# Fitting a minibinder to the NotE carrier domain

A methionine, flexible and nonpolar, lies at the centre of an arginine-fringed site on the carrier domain of NotE, a nonribosomal peptide synthetase from Aspergillus sp. A 71-residue helical minibinder is modelled against this site. All structures and binding effects here are computed, not measured, and may be mistaken.

Target sequence: PVSRGPELRLQSIWADLLRIPCDDIGSDDTFLLHGGDSVAAMRMVALARRADFTFRVTDVLSNCTLSELARCTGEEP

Starting binder: NNNGEEREQADTAEVFRDHLDEMERKARAGEGLRRLRIFARMPLGGLFRRFPELKERAIEVKRLVRAALAQ

Predicted complex (target, then binder):
Amino acid sequence: PVSRGPELRLQSIWADLLRIPCDDIGSDDTFLLHGGDSVAAMRMVALARRADFTFRVTDVLSNCTLSELARCTGEEP
Amino acid sequence: NNNGEEREQADTAEVFRDHLDEMERKARAGEGLRRLRIFARMPLGGLFRRFPELKERAIEVKRLVRAALAQ
Repeated sequence: PVSRGPELRLQSIWADLLRIPCDDIGSDDTFLLHGGDSVAAMRMVALARRADFTFRVTDVLSNCTLSELARCTGEEP
Repeated sequence: NNNGEEREQADTAEVFRDHLDEMERKARAGEGLRRLRIFARMPLGGLFRRFPELKERAIEVKRLVRAALAQ
């Protein structure tokens, strides 16, 4: 099980960026499932860096799930 | 709060620059082929419009990645 805080924080970033309700974003969803593209992926990584996430653009575009990305925090990748 | 939008755009440009630097490093080292393939398939047109100052850099990195993947 992943930490609730980081996953909820990342969920909020996705919801705001993609303009969809948080409740529509599940732990096993990918960014691309919700219509993310290259520009949106860059923006997402930029916003996530402010929240101490360390995942890379290629992680976002590689079908990593919300829960998987949420595990990429200030600790080593 | 136009400063928020300018800061977000600057932060996004930094992410793009860091991404290009990572891809170049991996391409030159022959490492990270999975990530290089993801980069090679990534559409760049929208990014060129948003960040024209990085266009020449991105084109050069794309050439390096393509060459690395052709090996």

Each step makes substitutions in the running best, initially the starting binder. Residues belong to the binder unless labelled as the target's.

## Helix 1 and the central methionine

Step 1 is p.Glu14Asp + p.Val15Ile. Glu14 grazes target Arg49, while Val15 nestles among target Met42, Val45, Ala46 and Arg49. The pair is predicted to yield a far looser binder. No reliable bound arrangement emerges, so contacts cannot explain the loss, although isoleucine may crowd a space that fits valine.

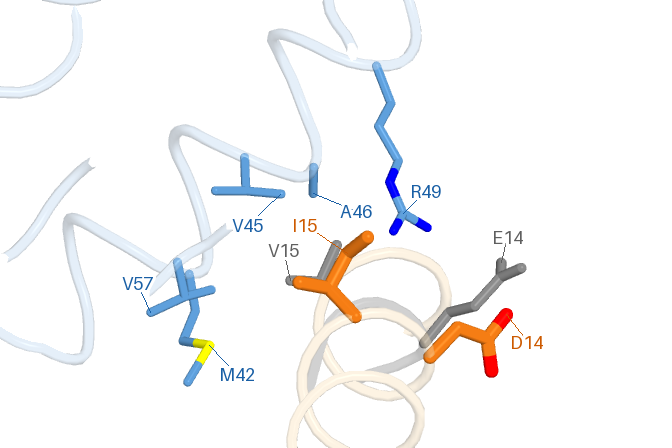
Substitutions p.Glu14Asp + p.Val15Ile, with old side chains gray, new ones orange, and target Met42, Val45, Ala46, Arg49 and Val57 blue. These views use one predicted model apiece and draw its polar contacts as dashes; some don't hold up in repeat predictions, and the text doesn't count them.

Step 2 is p.Phe16Glu + p.Arg35Phe. Phe16 rests on target Met42. Arg35 lies against target Arg56 and Thr58, hydrogen-bonds to that threonine and forms a salt bridge with target Asp59. The variant is expected to lose much of its affinity, and it cannot be placed with confidence. Plausibly, a charge suits the methionine poorly, and phenylalanine cannot replace arginine's polar bonds.

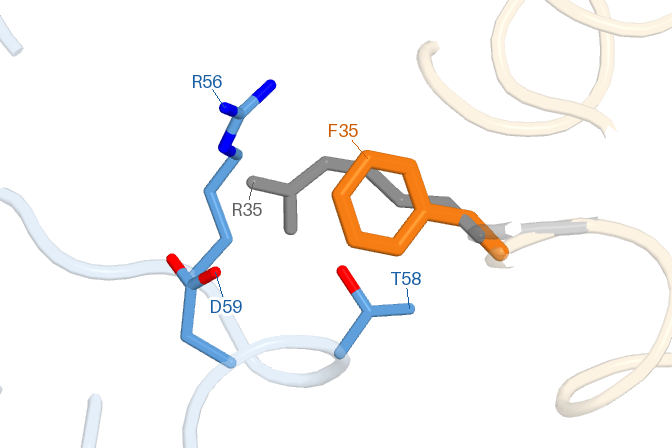
Substitution p.Arg35Phe, overlaid on the earlier pose, with target Arg56, Thr58 and Asp59.

Step 3 combines p.Arg7Ala + p.Asp11Tyr + p.Thr12Val + p.Glu14Lys. Arg7 sits near target Arg50, with which Asp11 pairs; Thr12 touches target Met42 and Arg43, and Glu14 grazes target Arg49. The predicted consequence for complex formation is a large loss. The docking is uncertain, but removing two acids beside an arginine-rich rim is a possible cause.

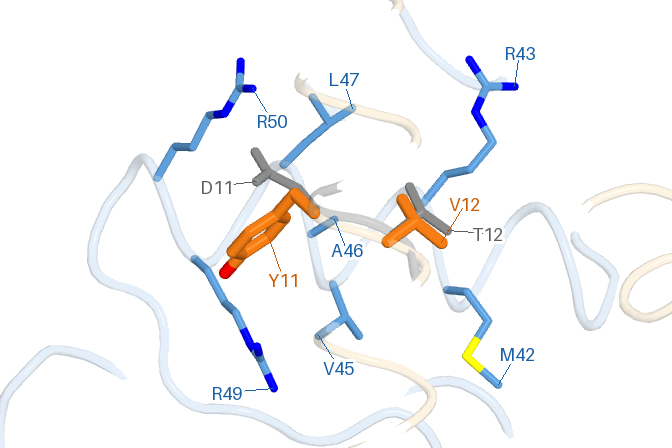
Substitutions p.Asp11Tyr + p.Thr12Val, overlaid on the earlier pose, with target Met42, Arg43, Arg49 and Arg50.

Step 4 is p.Glu8Leu + p.Val15Leu + p.Phe16Tyr + p.Leu47Glu. Glu8 pairs with target Arg43, and the other three surround target Met42, with Leu47 also reaching target Ser38 and Val39. Together they compromise predicted affinity. The binder docks differently: Leu8 meets target Val57, Leu15 target Leu61 and Ser62, and Tyr16 target Leu32, while Glu47 hydrogen-bonds to target Ser38. The shift suggests that the altered face no longer matches its original patch.

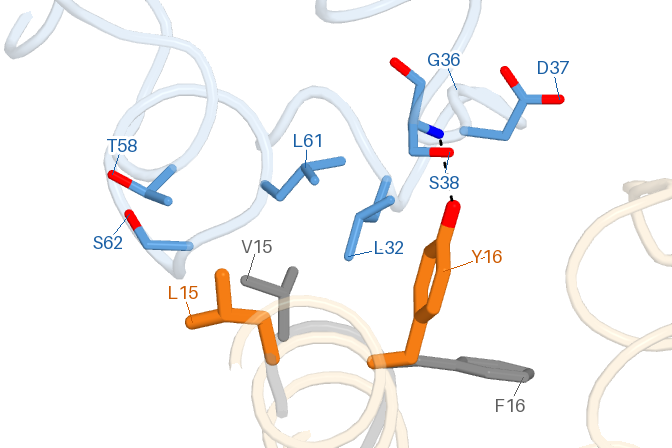
Substitutions p.Val15Leu + p.Phe16Tyr, with the old binder overlaid on the new pose, near target Leu32, Ser38, Leu61 and Ser62.

## The flanking helices and the charged rim

Step 5 is p.Ile38Lys + p.Gly46Leu. Ile38, on helix 2, fits against target Thr58, Leu61 and Ser62; Gly46, on helix 3, skims target Val39. So altered, the binder is modelled to bind more loosely. Leu46 now covers target Val39, but Lys38 retains only target Ser62, and Arg35 loses its hydrogen bond. The added packing apparently cannot offset the disruption along helix 2.

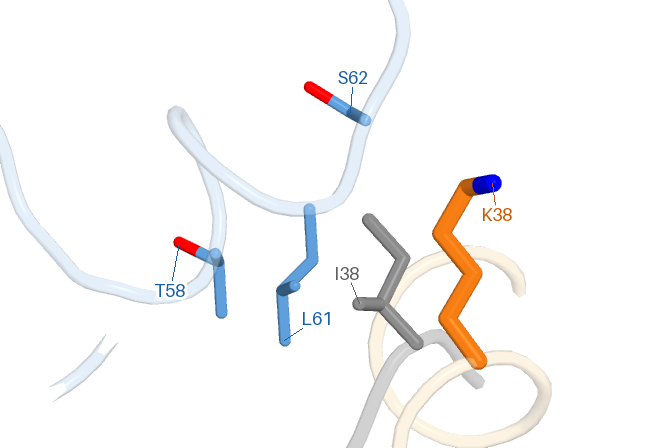
Substitution p.Ile38Lys beside target Thr58, Leu61 and Ser62.

Step 6 is p.Asp11Glu + p.Arg34Glu. Asp11 forms a salt bridge with target Arg50, and Arg34 brushes target Ser62. The pair yields a tighter predicted binder and becomes the running best. Glu11 keeps the bridge, while Glu34 has no lasting contact. The longer acid may reach more comfortably, or a more negative binder may suit this positive site; the two effects are not separated.

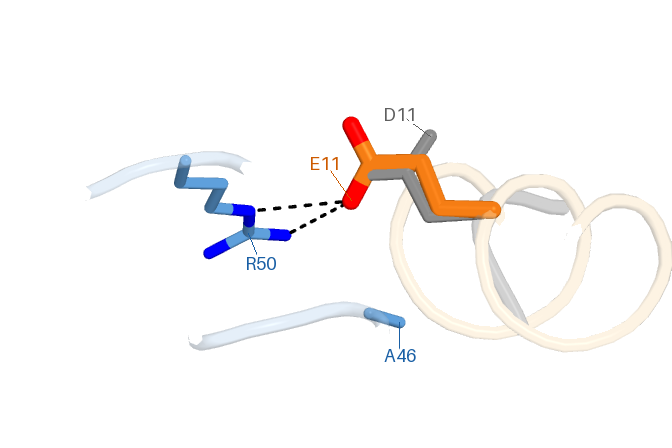
Substitution p.Asp11Glu beside target Ala46 and Arg50.

Step 7 is p.Ile38Pro + p.Leu47Val. Ile38 contacts target Thr58, Leu61 and Ser62, and Leu47 spans target Ser38, Val39 and Met42. This variant is expected to lose affinity. Pro38 only grazes target Leu61, and Val47 scarcely reaches target Val39. Both are probably too short, and proline, which lacks a backbone amide hydrogen, may also disturb helix 2.

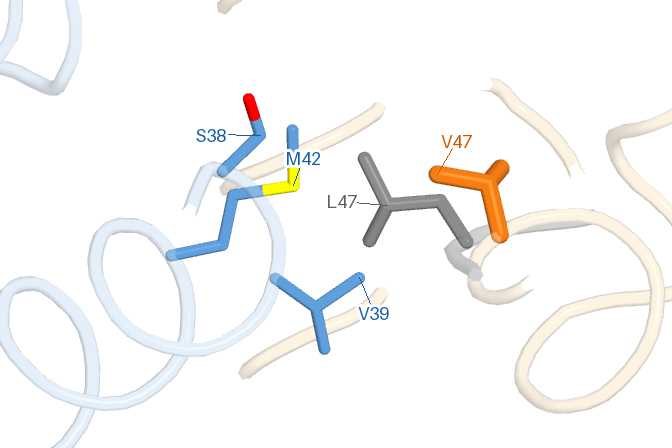
Substitution p.Leu47Val with target Ser38, Val39 and Met42.

## The nonpolar patch and its borders

Step 8 is p.His19Leu + p.Phe51His. His19 lies against target Met42 and Val57, while Phe51, in a loop, has no steady target partner. The computed consequence for binding is a gain, and both substitutions are carried forward. Leu19 keeps both neighbours, and His51 stays uninvolved. Binder Met42 shifts from target Met42 to target Val57, and binder Arg50 reaches target Val39, though Thr12 and Met23 give up contacts. Leucine plausibly suits these nonpolar surroundings better than histidine.

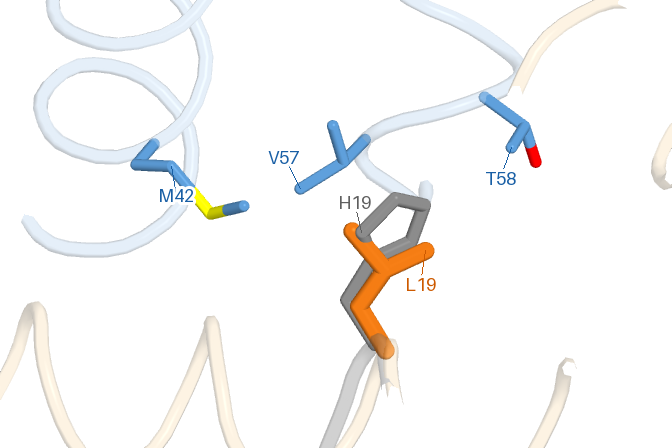
Substitution p.His19Leu with target Met42, Val57 and Thr58.

Step 9 combines p.Val15Trp + p.Glu22Asp + p.Arg35Gln + p.Leu47Tyr. Val15 and Leu47 flank target Met42, while Glu22 and Arg35 pair with target Arg56 and Asp59, respectively. Introduced together, they severely compromise predicted affinity. No dependable complex appears. The large rings may not fit, and neutral glutamine cannot form a salt bridge, but no single cause is identifiable.

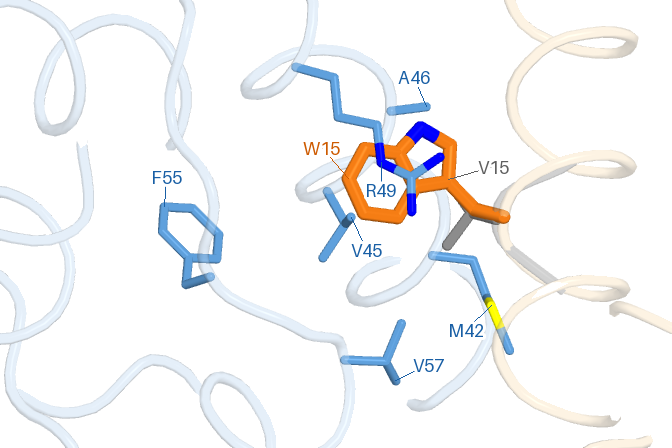
Substitution p.Val15Trp, overlaid on the earlier pose, with target Met42, Val45, Ala46, Arg49, Phe55 and Val57.

Step 10 is p.Arg7Tyr + p.Ile38Ser. Arg7 faces the like charge of target Arg50, and Ile38 covers target Thr58, Leu61 and Ser62. With these substitutions, the binder is predicted to bind far more loosely. Tyr7 leans on target Arg50, but Ser38 keeps only a faint contact with target Leu61. As in steps 5 and 7, losing isoleucine's nonpolar bulk looks costly.

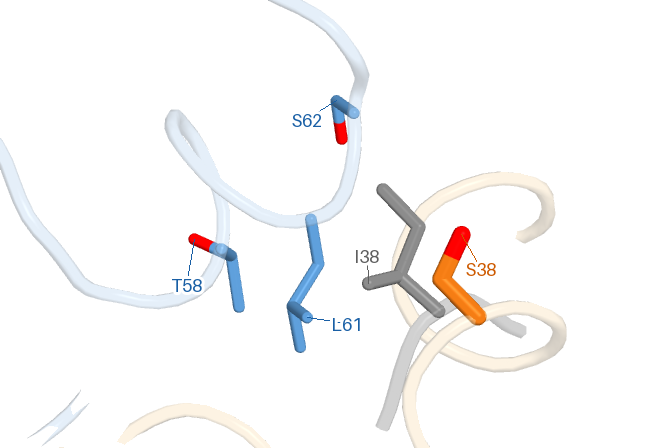
Substitution p.Ile38Ser beside target Thr58, Leu61 and Ser62.

Step 11 is p.Phe16His + p.Glu22Leu. Phe16 touches target Met42, and Glu22 bridges to target Arg56. In the prediction, the pair yields a much looser binder. There is no trustworthy geometry to inspect, though a more polar ring beside methionine and a missing acid beside arginine could each contribute.

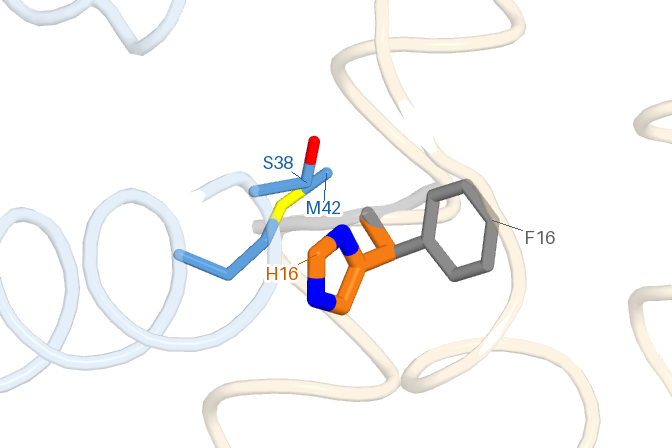
Substitution p.Phe16His, overlaid on the earlier pose, with target Ser38 and Met42.

Step 12 is p.Val15Ile + p.Phe16Leu. Both original residues touch target Met42, and Val15 also meets target Val45, Ala46 and Arg49. The variant is expected to lose affinity. The replacements keep those partners, and the start of helix 1 gains packing, but Leu19 and binder Met42 both leave target Val57. Even conservative substitutions may change how a helix is seated, so shape seems to matter alongside hydrophobicity.

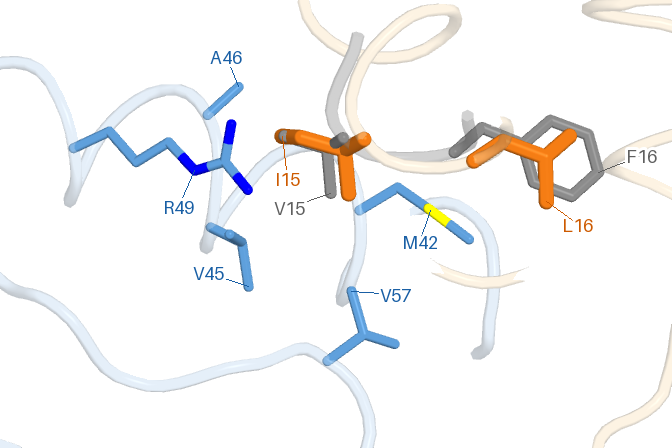
Substitutions p.Val15Ile + p.Phe16Leu with target Met42, Val45, Ala46, Arg49 and Val57.

Step 13 combines p.Arg7Glu + p.Thr12Ile + p.Leu19Phe + p.Gly46Lys. Arg7 is near target Arg50, Thr12 touches target Met42, Leu19 meets target Met42 and Val57, and Gly46 skims target Val39. The modelled effect on complex formation is a large loss. Yet Glu7 and Lys46 form salt bridges with target Arg50 and Asp37, Ile12 adds target Arg43, and Phe19 adds target Thr58. Binder Met42 does leave target Val57, but the contacts explain little: a busier interface need not be a better one.

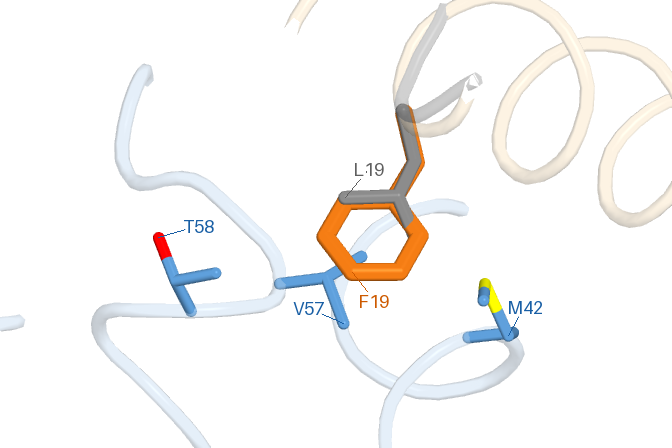
Substitution p.Leu19Phe with target Met42, Val57 and Thr58.

## Charged side chains around the interface

Step 14 is p.Arg7Glu + p.His51Phe. Arg7 neighbours target Arg50, and His51 has no steady target contact. The pair conserves predicted affinity, more or less, and the running best is unchanged. Neither new residue engages the target consistently. Restoring Phe51 at no evident cost points toward Leu19 as the useful part of step 8, although Glu7 could mask an effect.

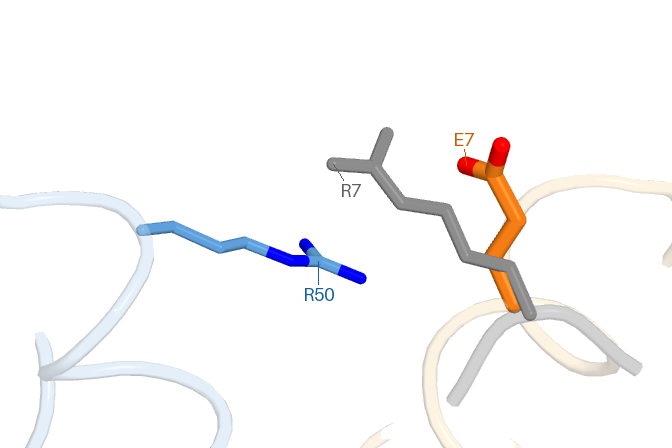
Substitution p.Arg7Glu near target Arg50.

Step 15 is p.Asp18Gly + p.Arg50Gln. Asp18 pairs with target Arg49, while binder Arg50 rests on target Val39, near target Arg43. Once altered, the binder is expected to bind more loosely. Gly18 offers no bridge, and Gln50 only brushes target Val39. Either loss could matter, as could glycine's tendency to destabilize helices.

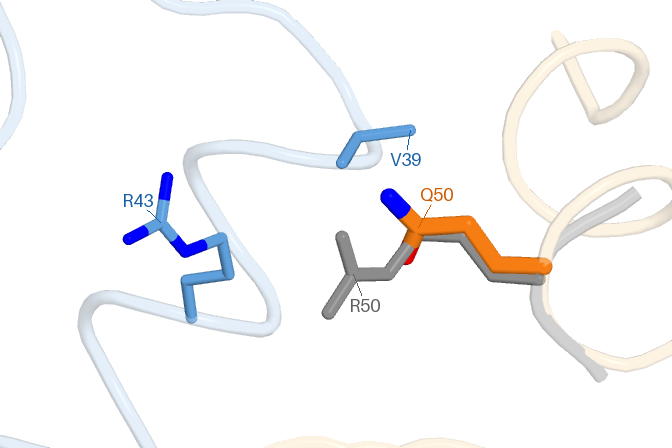
Substitution p.Arg50Gln beside target Val39 and Arg43.

Step 16 is p.Phe16Val + p.Arg35Lys. Phe16 covers target Met42, and Arg35 engages target Arg56, Thr58 and Asp59. The pair yields a far looser binder in the model. Val16 still touches the methionine, and Lys35 keeps the salt bridge and contact with target Thr58, but not the hydrogen bond. Val15, Ile38 and binder Met42 all lose packing. The aromatic ring and arginine's broad guanidinium group may help seat their neighbours.

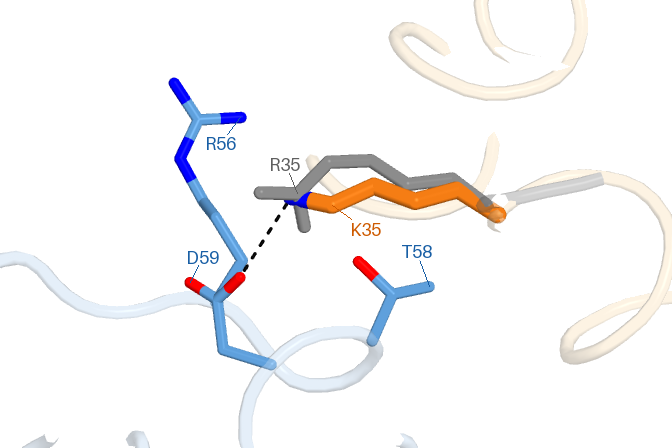
Substitution p.Arg35Lys with target Arg56, Thr58 and Asp59.

Step 17 combines p.Glu14Gln + p.Lys26Asp + p.Leu33Arg + p.Gly45Glu. Glu14 grazes target Arg49, Lys26 sits near target Arg56, and Leu33 and Gly45 have no steady target partners. The variant is predicted to gain affinity and becomes the running best. Gln14 still grazes the same arginine, and the others make no lasting contact. Relief of repulsion between Lys26 and target Arg56 is a reasonable guess, but no substitution is tested alone.

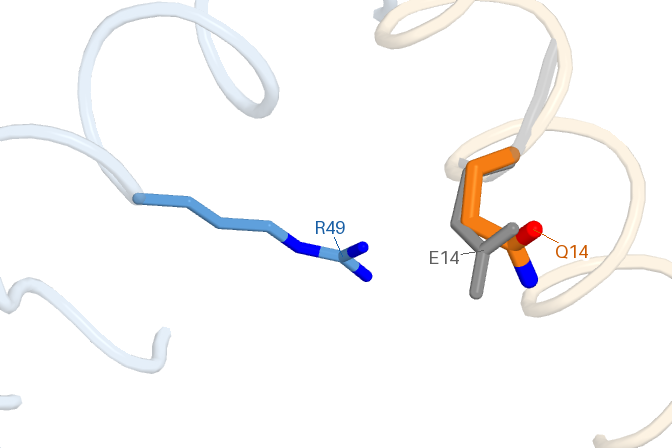
Substitution p.Glu14Gln beside target Arg49.

Step 18 combines p.Glu8Pro + p.Glu11Asp + p.Val15Thr + p.Ile38Val. Glu8 and Glu11 bridge to target Arg43 and Arg50, Val15 sits among target Met42, Val45, Ala46 and Arg49, and Ile38 meets target Thr58, Leu61 and Ser62. The computed consequence for binding is a large loss. Both bridges vanish, Thr15 loses target Ala46 and Arg49, and Val38 loses target Ser62. Rim and centre probably weaken together.

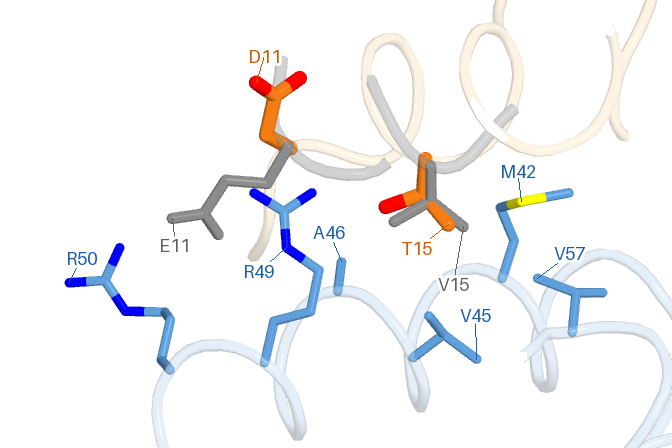
Substitutions p.Glu11Asp + p.Val15Thr with target Met42, Val45, Ala46, Arg49, Arg50 and Val57.

Step 19 is p.Glu60Arg + p.Lys62Arg, on helix 4, where neither original residue steadily touches the target. Predicted affinity is roughly conserved, and the pair is not carried forward. The arginines make no lasting contact either, presumably lying too far away to matter.

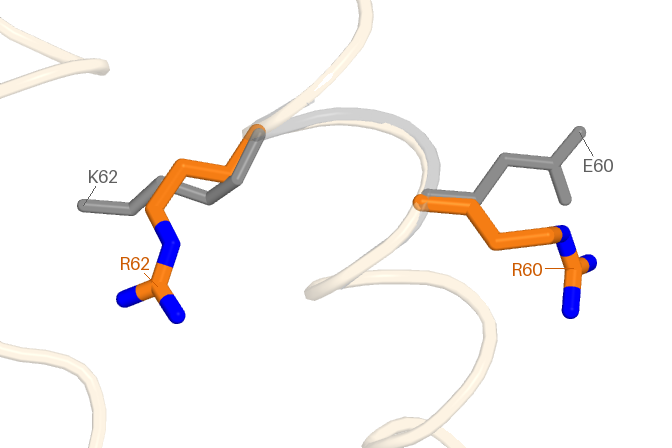
Substitutions p.Glu60Arg + p.Lys62Arg, with no target residue close enough to draw.

## The whole interface

The best design overall comes from step 17 and is predicted to bind far better than the starting binder. It carries p.Asp11Glu + p.Glu14Gln + p.His19Leu + p.Lys26Asp + p.Leu33Arg + p.Arg34Glu + p.Gly45Glu + p.Phe51His.

Final binder: NNNGEEREQAETAQVFRDLLDEMERDARAGEGRERLRIFARMPLEGLFRRHPELKERAIEVKRLVRAALAQ

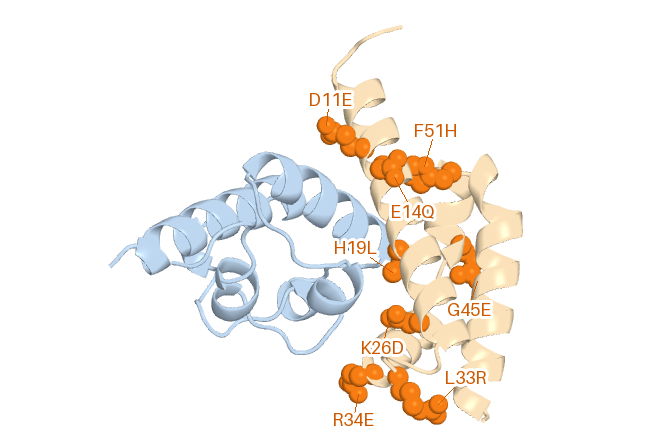
The final complex, with the target pale blue, the binder pale orange and side chains that differ from the start as orange spheres.

The predictions favor a closely fitted nonpolar centre: Val15, Phe16 and Leu47 around target Met42, Leu19 and binder Met42 on target Val57, and Ile38 against target Thr58, Leu61 and Ser62. Beside it, they favor arginine at position 35, bonding to both target Thr58 and Asp59. At the rim, they favor acids at positions 8, 11 and 18, facing target Arg43, Arg50 and Arg49, respectively, and perhaps no positive charge at position 26.

Because substitutions come in groups, these preferences remain inferences. The predictions argue against enlarging Val15, shrinking Phe16 or Ile38, putting charge into the nonpolar centre, or trading the rim's acids for glycine or proline. They favor keeping the central fit while adjusting the charges around it.